# Fitting a minibinder to MerR

The starting design is a 65-residue minibinder modelled against MerR, the bacterial mercuric resistance operon regulatory protein.

Target: MGKLSIGELAKKVNVNKETIRYYERKGLIPEPPRNDSGYRQYSEIEVKRIEFIKRTQSLGFSLKEIKDLLMLKVEPQTTCKDIQEIVKLKISDIDHKITDLMLIKKTLNKLAGRCTGQGPASECPILDELEENKPKGGENT

Starting binder: NKALARQLRPAYERLKKDEKDFFMLDDDDDDDDDDDGGGDIFEQRRAFRNFLRFLEILIRIFENQ

In silico complex, binder last:
Amino acid sequence: MGKLSIGELAKKVNVNKETIRYYERKGLIPEPPRNDSGYRQYSEIEVKRIEFIKRTQSLGFSLKEIKDLLMLKVEPQTTCKDIQEIVKLKISDIDHKITDLMLIKKTLNKLAGRCTGQGPASECPILDELEENKPKGGENT
Amino acid sequence: NKALARQLRPAYERLKKDEKDFFMLDDDDDDDDDDDGGGDIFEQRRAFRNFLRFLEILIRIFENQ
Repeated sequence: MGKLSIGELAKKVNVNKETIRYYERKGLIPEPPRNDSGYRQYSEIEVKRIEFIKRTQSLGFSLKEIKDLLMLKVEPQTTCKDIQEIVKLKISDIDHKITDLMLIKKTLNKLAGRCTGQGPASECPILDELEENKPKGGENT
Repeated sequence: NKALARQLRPAYERLKKDEKDFFMLDDDDDDDDDDDGGGDIFEQRRAFRNFLRFLEILIRIFENQ
């Protein structure tokens, strides 16, 4: 297997070094061994793992869920049906998110309907509502 | 309309929880606004956080009607 520096890994998987360090800090990739000069040595194992993380996250999986999936991948008793059931649960989660986003969209349509689109922005009822209800920084509620 | 705020509040709480899991955040994670040259995960975190603040504003608008 070829050995890769962190910079070479970042280029190969099209992320920056900070993202790779983030994945290490969160335990998504293990800390790699070091060579005789003390530099981290990455391999094709990390390339494939990061590619899996990126692809799976783009489908809507959380990094927490991806960490769990990586653990299941290496268990000898894991079956394809086990992975299928996880995907079905994710589909259900996505359905709930669609419902939530549709509610947000409905609410925005009501807000947008408070204005005819005429007049100066200084007299806009939409801006007045947004200004008077902005959240306060640093407050819990 | 207060009925919408009641419906939106659970959606906000679900999305807020999803952020923590989605990025594996803890209390020590930096929310620095500095541009770090294209850290895609950090850009995604900022965008998500801005969306949560927007949603909080939306909820407060309809609570105060």

The binder's first and third helices lie against the target helix bearing Ile104 and Thr107, while its middle reaches target Tyr22, Lys26 and Leu63. All structures, and all verdicts on whether binding rises, falls or holds, are computed rather than measured. Each step tests swaps on the template, the best design so far.

## The central loops and the binder's tail

Problem: Can I order M24L+D34F+G38K without worrying about losing binding?

Solution: Yes, predicted binding improves, and this becomes the template. Binder Leu24 keeps methionine's backbone hydrogen bond to target Lys26 and trades target Leu28 for Lys67. Binder Lys38 gains a backbone hydrogen bond to target Asn16, while position 34 still lacks a steady partner. No swap can be credited alone.

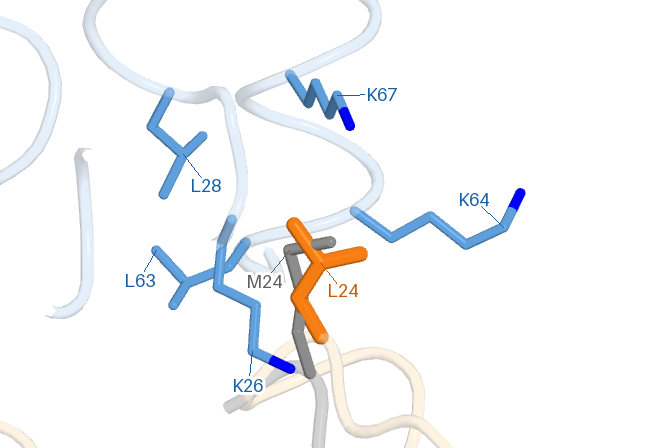
M24L, with the old side chain gray, the new one orange, and target Lys26, Leu28, Leu63, Lys64 and Lys67 blue. The close-ups each come from a single predicted structure, whose polar contacts are dashed; some don't hold up in repeat predictions, and the text doesn't count them.

Problem: Is Q65Y likely to make the binder stickier?

Solution: No, it is predicted to be less sticky. Tyrosine rests against target Glu129, giving up glutamine's hydrogen bond to target Arg114. Binder Ile61 and Asn64 also lose target Asn133, suggesting a loosened tail.

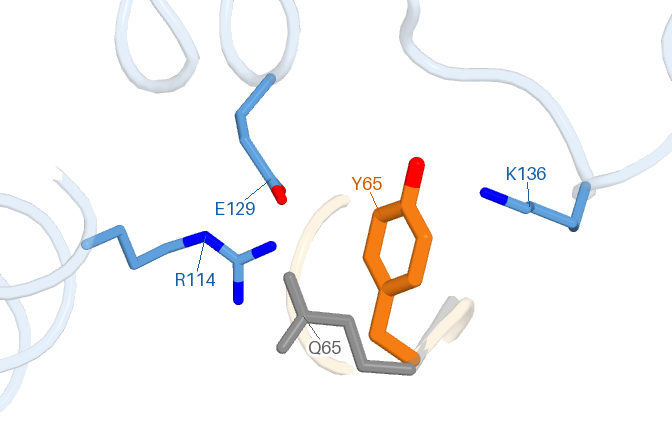
Q65Y with target Arg114, Glu129 and Lys136.

Problem: Does D29S+Q44L+F62Y damage binding?

Solution: It does; predicted binding suffers badly. In the template, Asp29 forms salt bridges with target Arg25 and Lys26, Gln44 grazes target Gln57, and Phe62 meets target Thr107, Lys110 and Arg114. Lost charge pairing may matter, but the variant cannot be placed reliably.

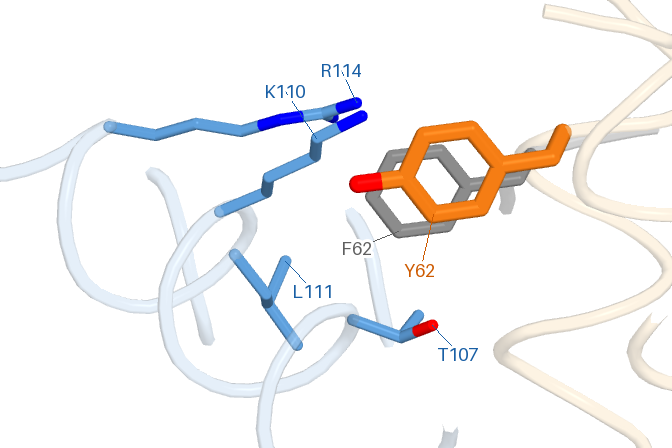
F62Y with target Thr107, Lys110, Leu111 and Arg114.

Problem: Up, down or flat: how does Q7L+L55I+Q65Y affect binding?

Solution: Down, in the prediction. Binder positions 7 and 55 keep their respective target partners, Leu103 and Ile104. Binder Tyr65 touches target Arg114 without glutamine's hydrogen bond and, having hurt alone, is the likeliest cause.

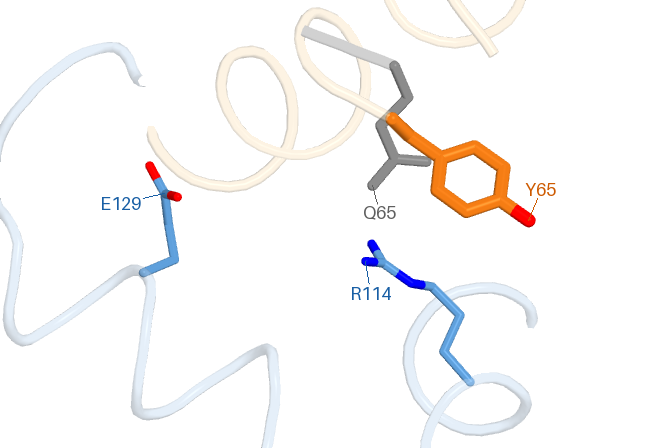
Q65Y with target Arg114 and Glu129.

## The first helix and the loop beyond

Problem: Can I order A11V+L15F+G37Y without risking binding?

Solution: Yes, binding is expected to improve, and all three swaps join the template. Binder Val11 keeps alanine's contact with target Asp100 and adds Ile104. Binder Phe15 reaches target Leu101, where leucine had no steady partner, while position 37 stays unengaged. Fuller hydrophobic packing plausibly explains the gain.

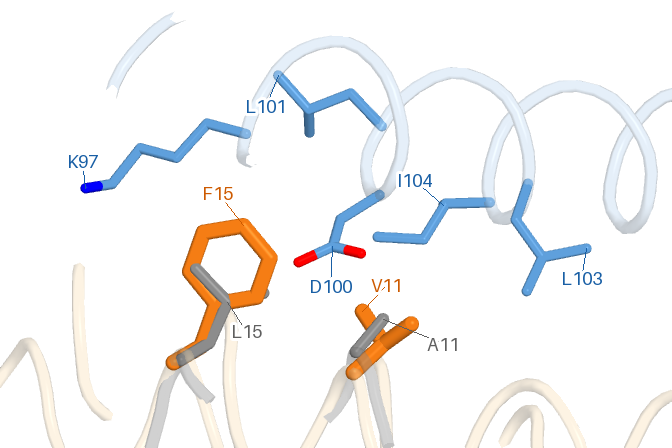
A11V+L15F with target Lys97, Asp100, Leu101, Leu103 and Ile104.

Problem: Is F15Y+F22L+Y37K likely to make the binder stickier?

Solution: No, predicted binding is about unchanged, so the template stays. Binder Tyr15 trades target Leu101 for a hydrogen bond to Asp100. Binder Leu22 loses target Gln57 and Phe61 but keeps the backbone hydrogen bond with Leu63, and binder Lys37 only brushes target Glu18. Gains and losses may cancel.

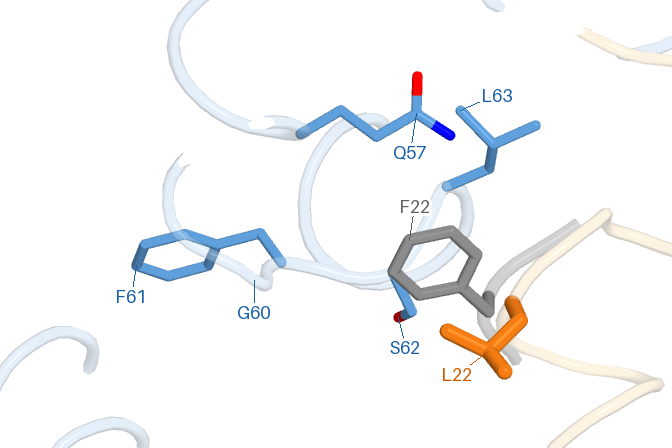
F22L with target Gln57, Gly60, Phe61, Ser62 and Leu63.

Problem: Does L24D+Y37G+K38G damage binding?

Solution: It does; modelled binding suffers. Binder Asp24 gains a salt bridge to target Lys67 but loses leucine's contacts with Leu28 and Lys64. Binder position 37 remains free, and Gly38 keeps the backbone bond to target Asn16. Lost packing or a floppier loop could be responsible.

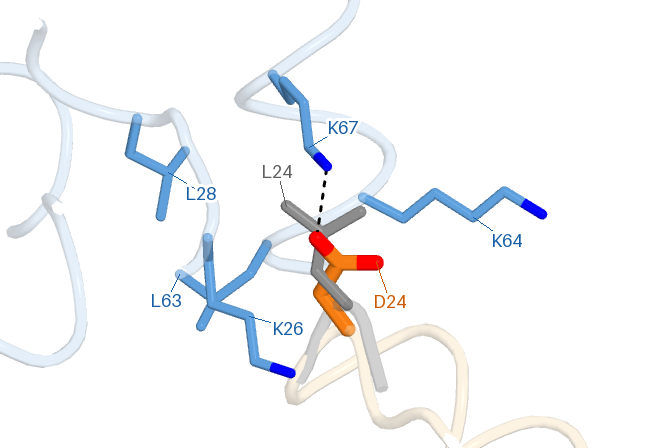
L24D with target Lys26, Leu28, Leu63, Lys64 and Lys67.

Problem: Up, down or flat: what does K20R do to binding?

Solution: Up, as computed, and Arg20 enters the template. Neither lysine nor arginine steadily touches the target here, and binder Leu24 loses target Lys67, so the contacts do not explain the gain.

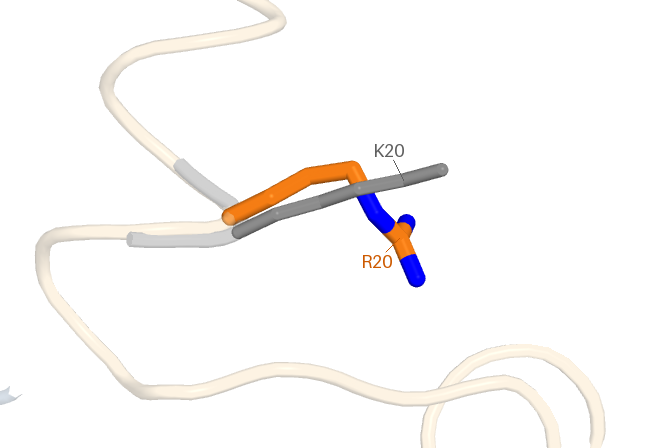
K20R, with no target residue near enough to draw.

Problem: Can I order F15I+D21P+I41V without losing binding?

Solution: No, predicted binding drops sharply, leaving no trustworthy pose. In the template, Phe15 touches target Leu101, Ile41 meets target Thr19 and Tyr22, and Asp21 shares a backbone hydrogen bond with target Lys64. Proline, rigid and lacking an amide hydrogen, may disturb that backbone pairing, though it is not tested alone.

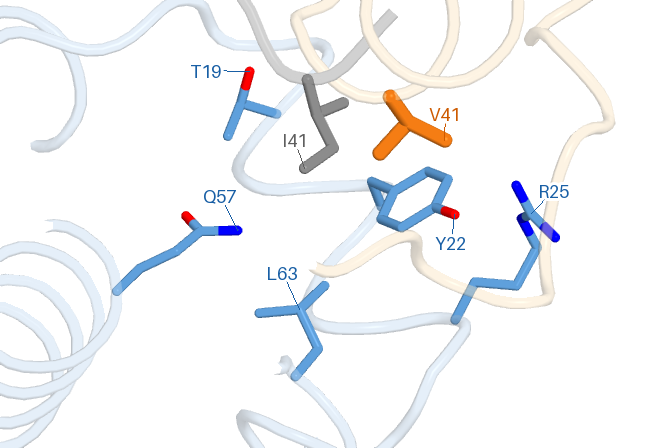
I41V laid onto the earlier design's pose, with target Thr19, Tyr22, Arg25, Gln57 and Leu63.

Problem: Is F22Q likely to make the binder stickier?

Solution: No, modelled binding is about the same, and the template keeps Phe22. Like leucine earlier, glutamine loses target Gln57 and Phe61 but retains Ser62 and the backbone bond with Leu63. The backbone seems to matter more here than the ring.

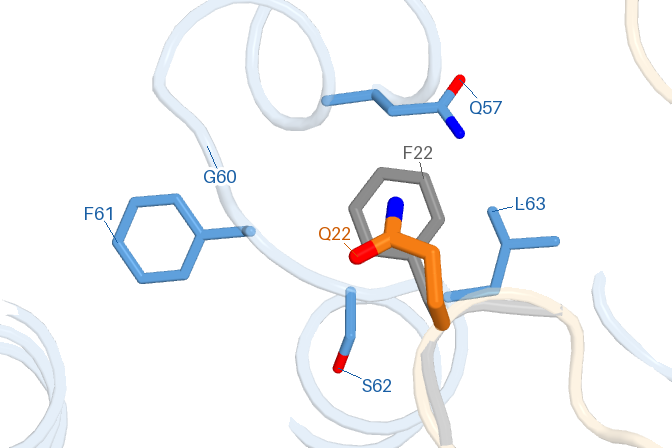
F22Q with target Gln57, Gly60, Phe61, Ser62 and Leu63.

## The faces of the first and third helices

Problem: Does R14Q+I41P+F54H damage binding?

Solution: It does; predicted binding suffers heavily. Binder Gln14 loses arginine's salt bridge to target Asp100, and binder His54 loses phenylalanine's hold on target Ile104 and Leu108. Either loss could be costly. Binder Pro41 still meets target Thr19 and Tyr22.

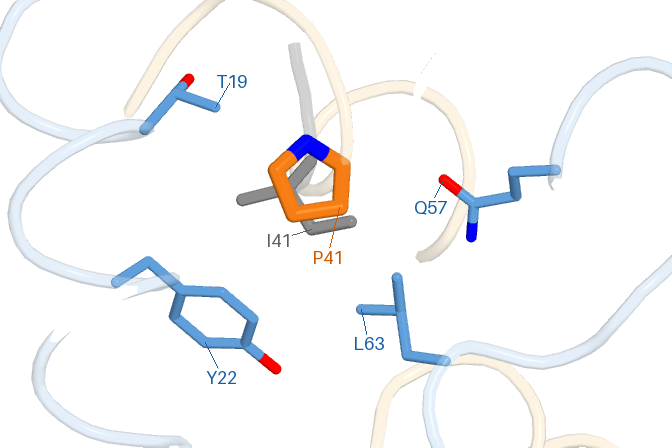
I41P with target Thr19, Tyr22, Gln57 and Leu63.

Problem: Up, down or flat: where does Q7T+F23L+R60H take binding?

Solution: Far down, in the model. Binder His60 keeps target Asn133 but loses Lys136 and the hydrogen bond to Lys134's backbone, perhaps for lack of arginine's reach. Contacts at binder positions 7 and 23 are unchanged, although binder Phe42 and Arg45 both leave target Tyr22.

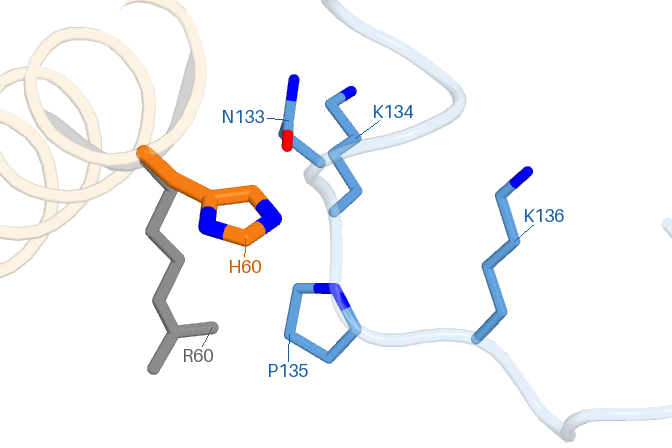
R60H with target Asn133, Lys134, Pro135 and Lys136.

Problem: Can I order D18S+D40A+E56D without worrying about binding?

Solution: No, binding is expected to fall steeply. Binder Ser18 loses aspartate's salt bridge to target Lys97, while positions 40 and 56 had only glancing contacts to lose. Binder Phe42 and Arg45 again leave target Tyr22, which may compound the damage.

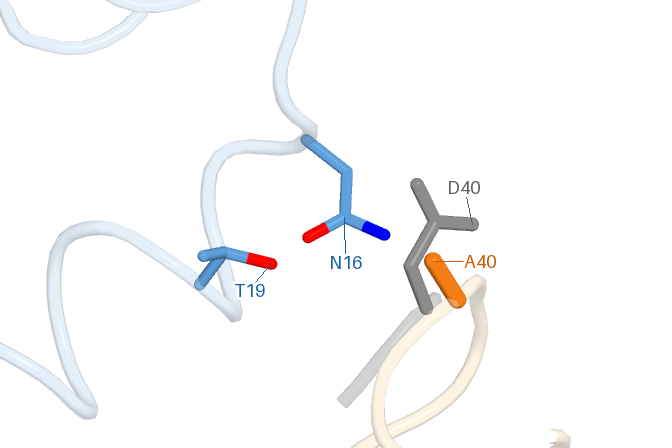
D40A with target Asn16 and Thr19.

Problem: Is D18Q likely to make the binder stickier?

Solution: No, it is predicted to be less sticky. Neutral glutamine only skims target Lys97, where aspartate formed a salt bridge, and binder Arg45 loses target Tyr22. Together with the serine variant, this suggests that the negative charge matters.

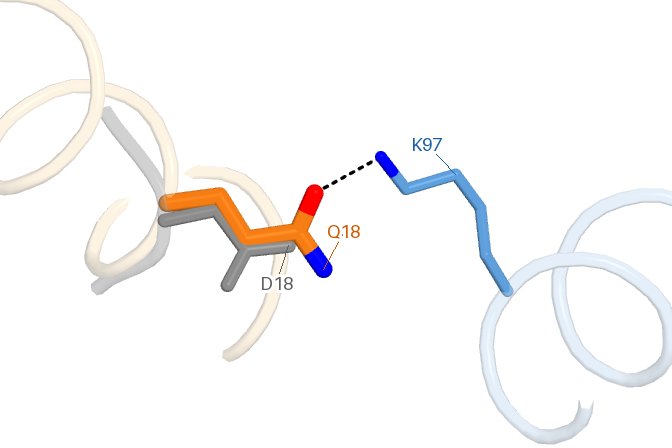
D18Q with target Lys97.

Problem: Does L8Y+F42R+F51L damage binding?

Solution: It does; computed binding suffers greatly. Binder Arg42 loses phenylalanine's contact with target Tyr22, while position 51 stays marginal. Binder Tyr8 still touches target Leu103 and Ile104 and adds hydrogen bonds to Leu103's backbone and Thr107. Those bonds apparently cannot offset the lost packing.

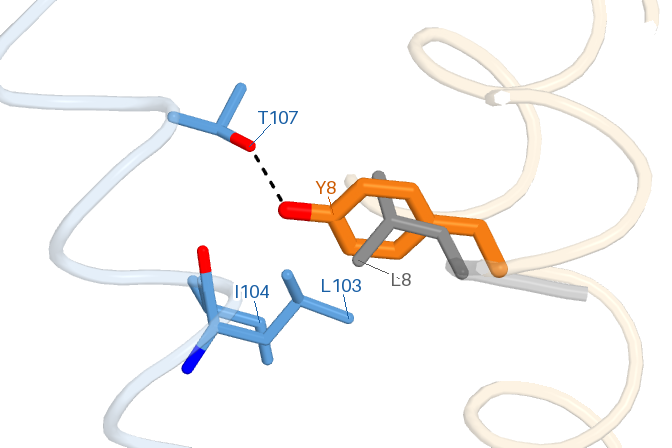
L8Y with target Leu103, Ile104 and Thr107.

Problem: Up, down or flat: how does L8A affect binding?

Solution: Far down, by prediction. Leucine spans target Leu103, Ile104 and Thr107, whereas alanine scarcely reaches Leu103. Its methyl group probably leaves this largely hydrophobic patch unfilled.

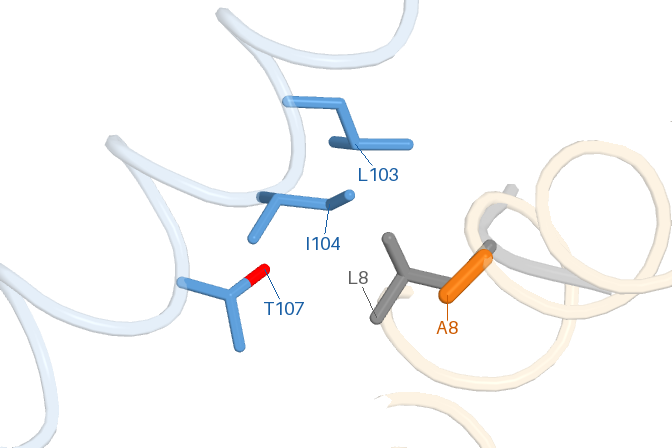
L8A with target Leu103, Ile104 and Thr107.

## The whole interface

The best design carries M24L+D34F+G38K, A11V+L15F+G37Y and K20R. It is predicted to bind far better than the start, with a confidently modelled interface.

Final binder: NKALARQLRPVYERFKKDERDFFLLDDDDDDDDFDDYKGDIFEQRRAFRNFLRFLEILIRIFENQ

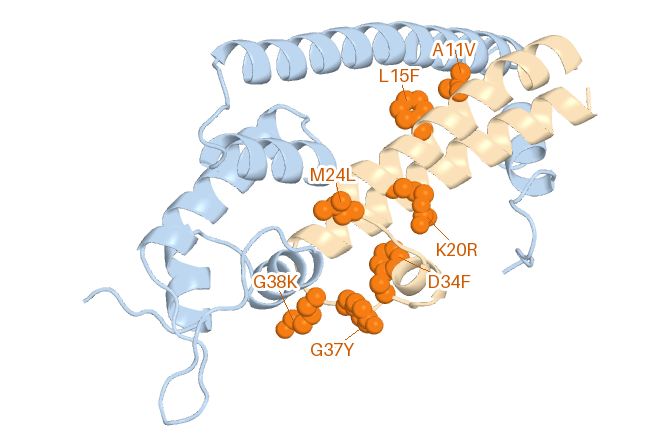
The final complex, with the target pale blue, the binder pale orange and side chains that differ from the start as orange spheres.

The predictions favor hydrophobic cover along target Leu101 to Leu108. Binder Leu8 has the clearest support, while the case for Val11, Phe15 and Phe54 rests on combined swaps. Beside that patch they favor complementary charges: binder Asp18 against target Lys97 and, less certainly, binder Arg14 against target Asp100.

Binder Ile41, Phe42 and Arg45 surround target Tyr22, and many poorer variants lose part of that cluster. Binder positions 21 and 22 pair with the target's backbone, with 22 tolerating leucine or glutamine. Nearby, the predictions lean toward binder Leu24 and, for unclear reasons, Arg20. At the tail, they favor the hydrogen-bonding side chains of binder Arg60 and Gln65.

They argue against shrinking binder Leu8, neutralizing Asp18 or placing tyrosine at 65, and more tentatively against proline at 21 or polar replacements for Phe42 and Phe54.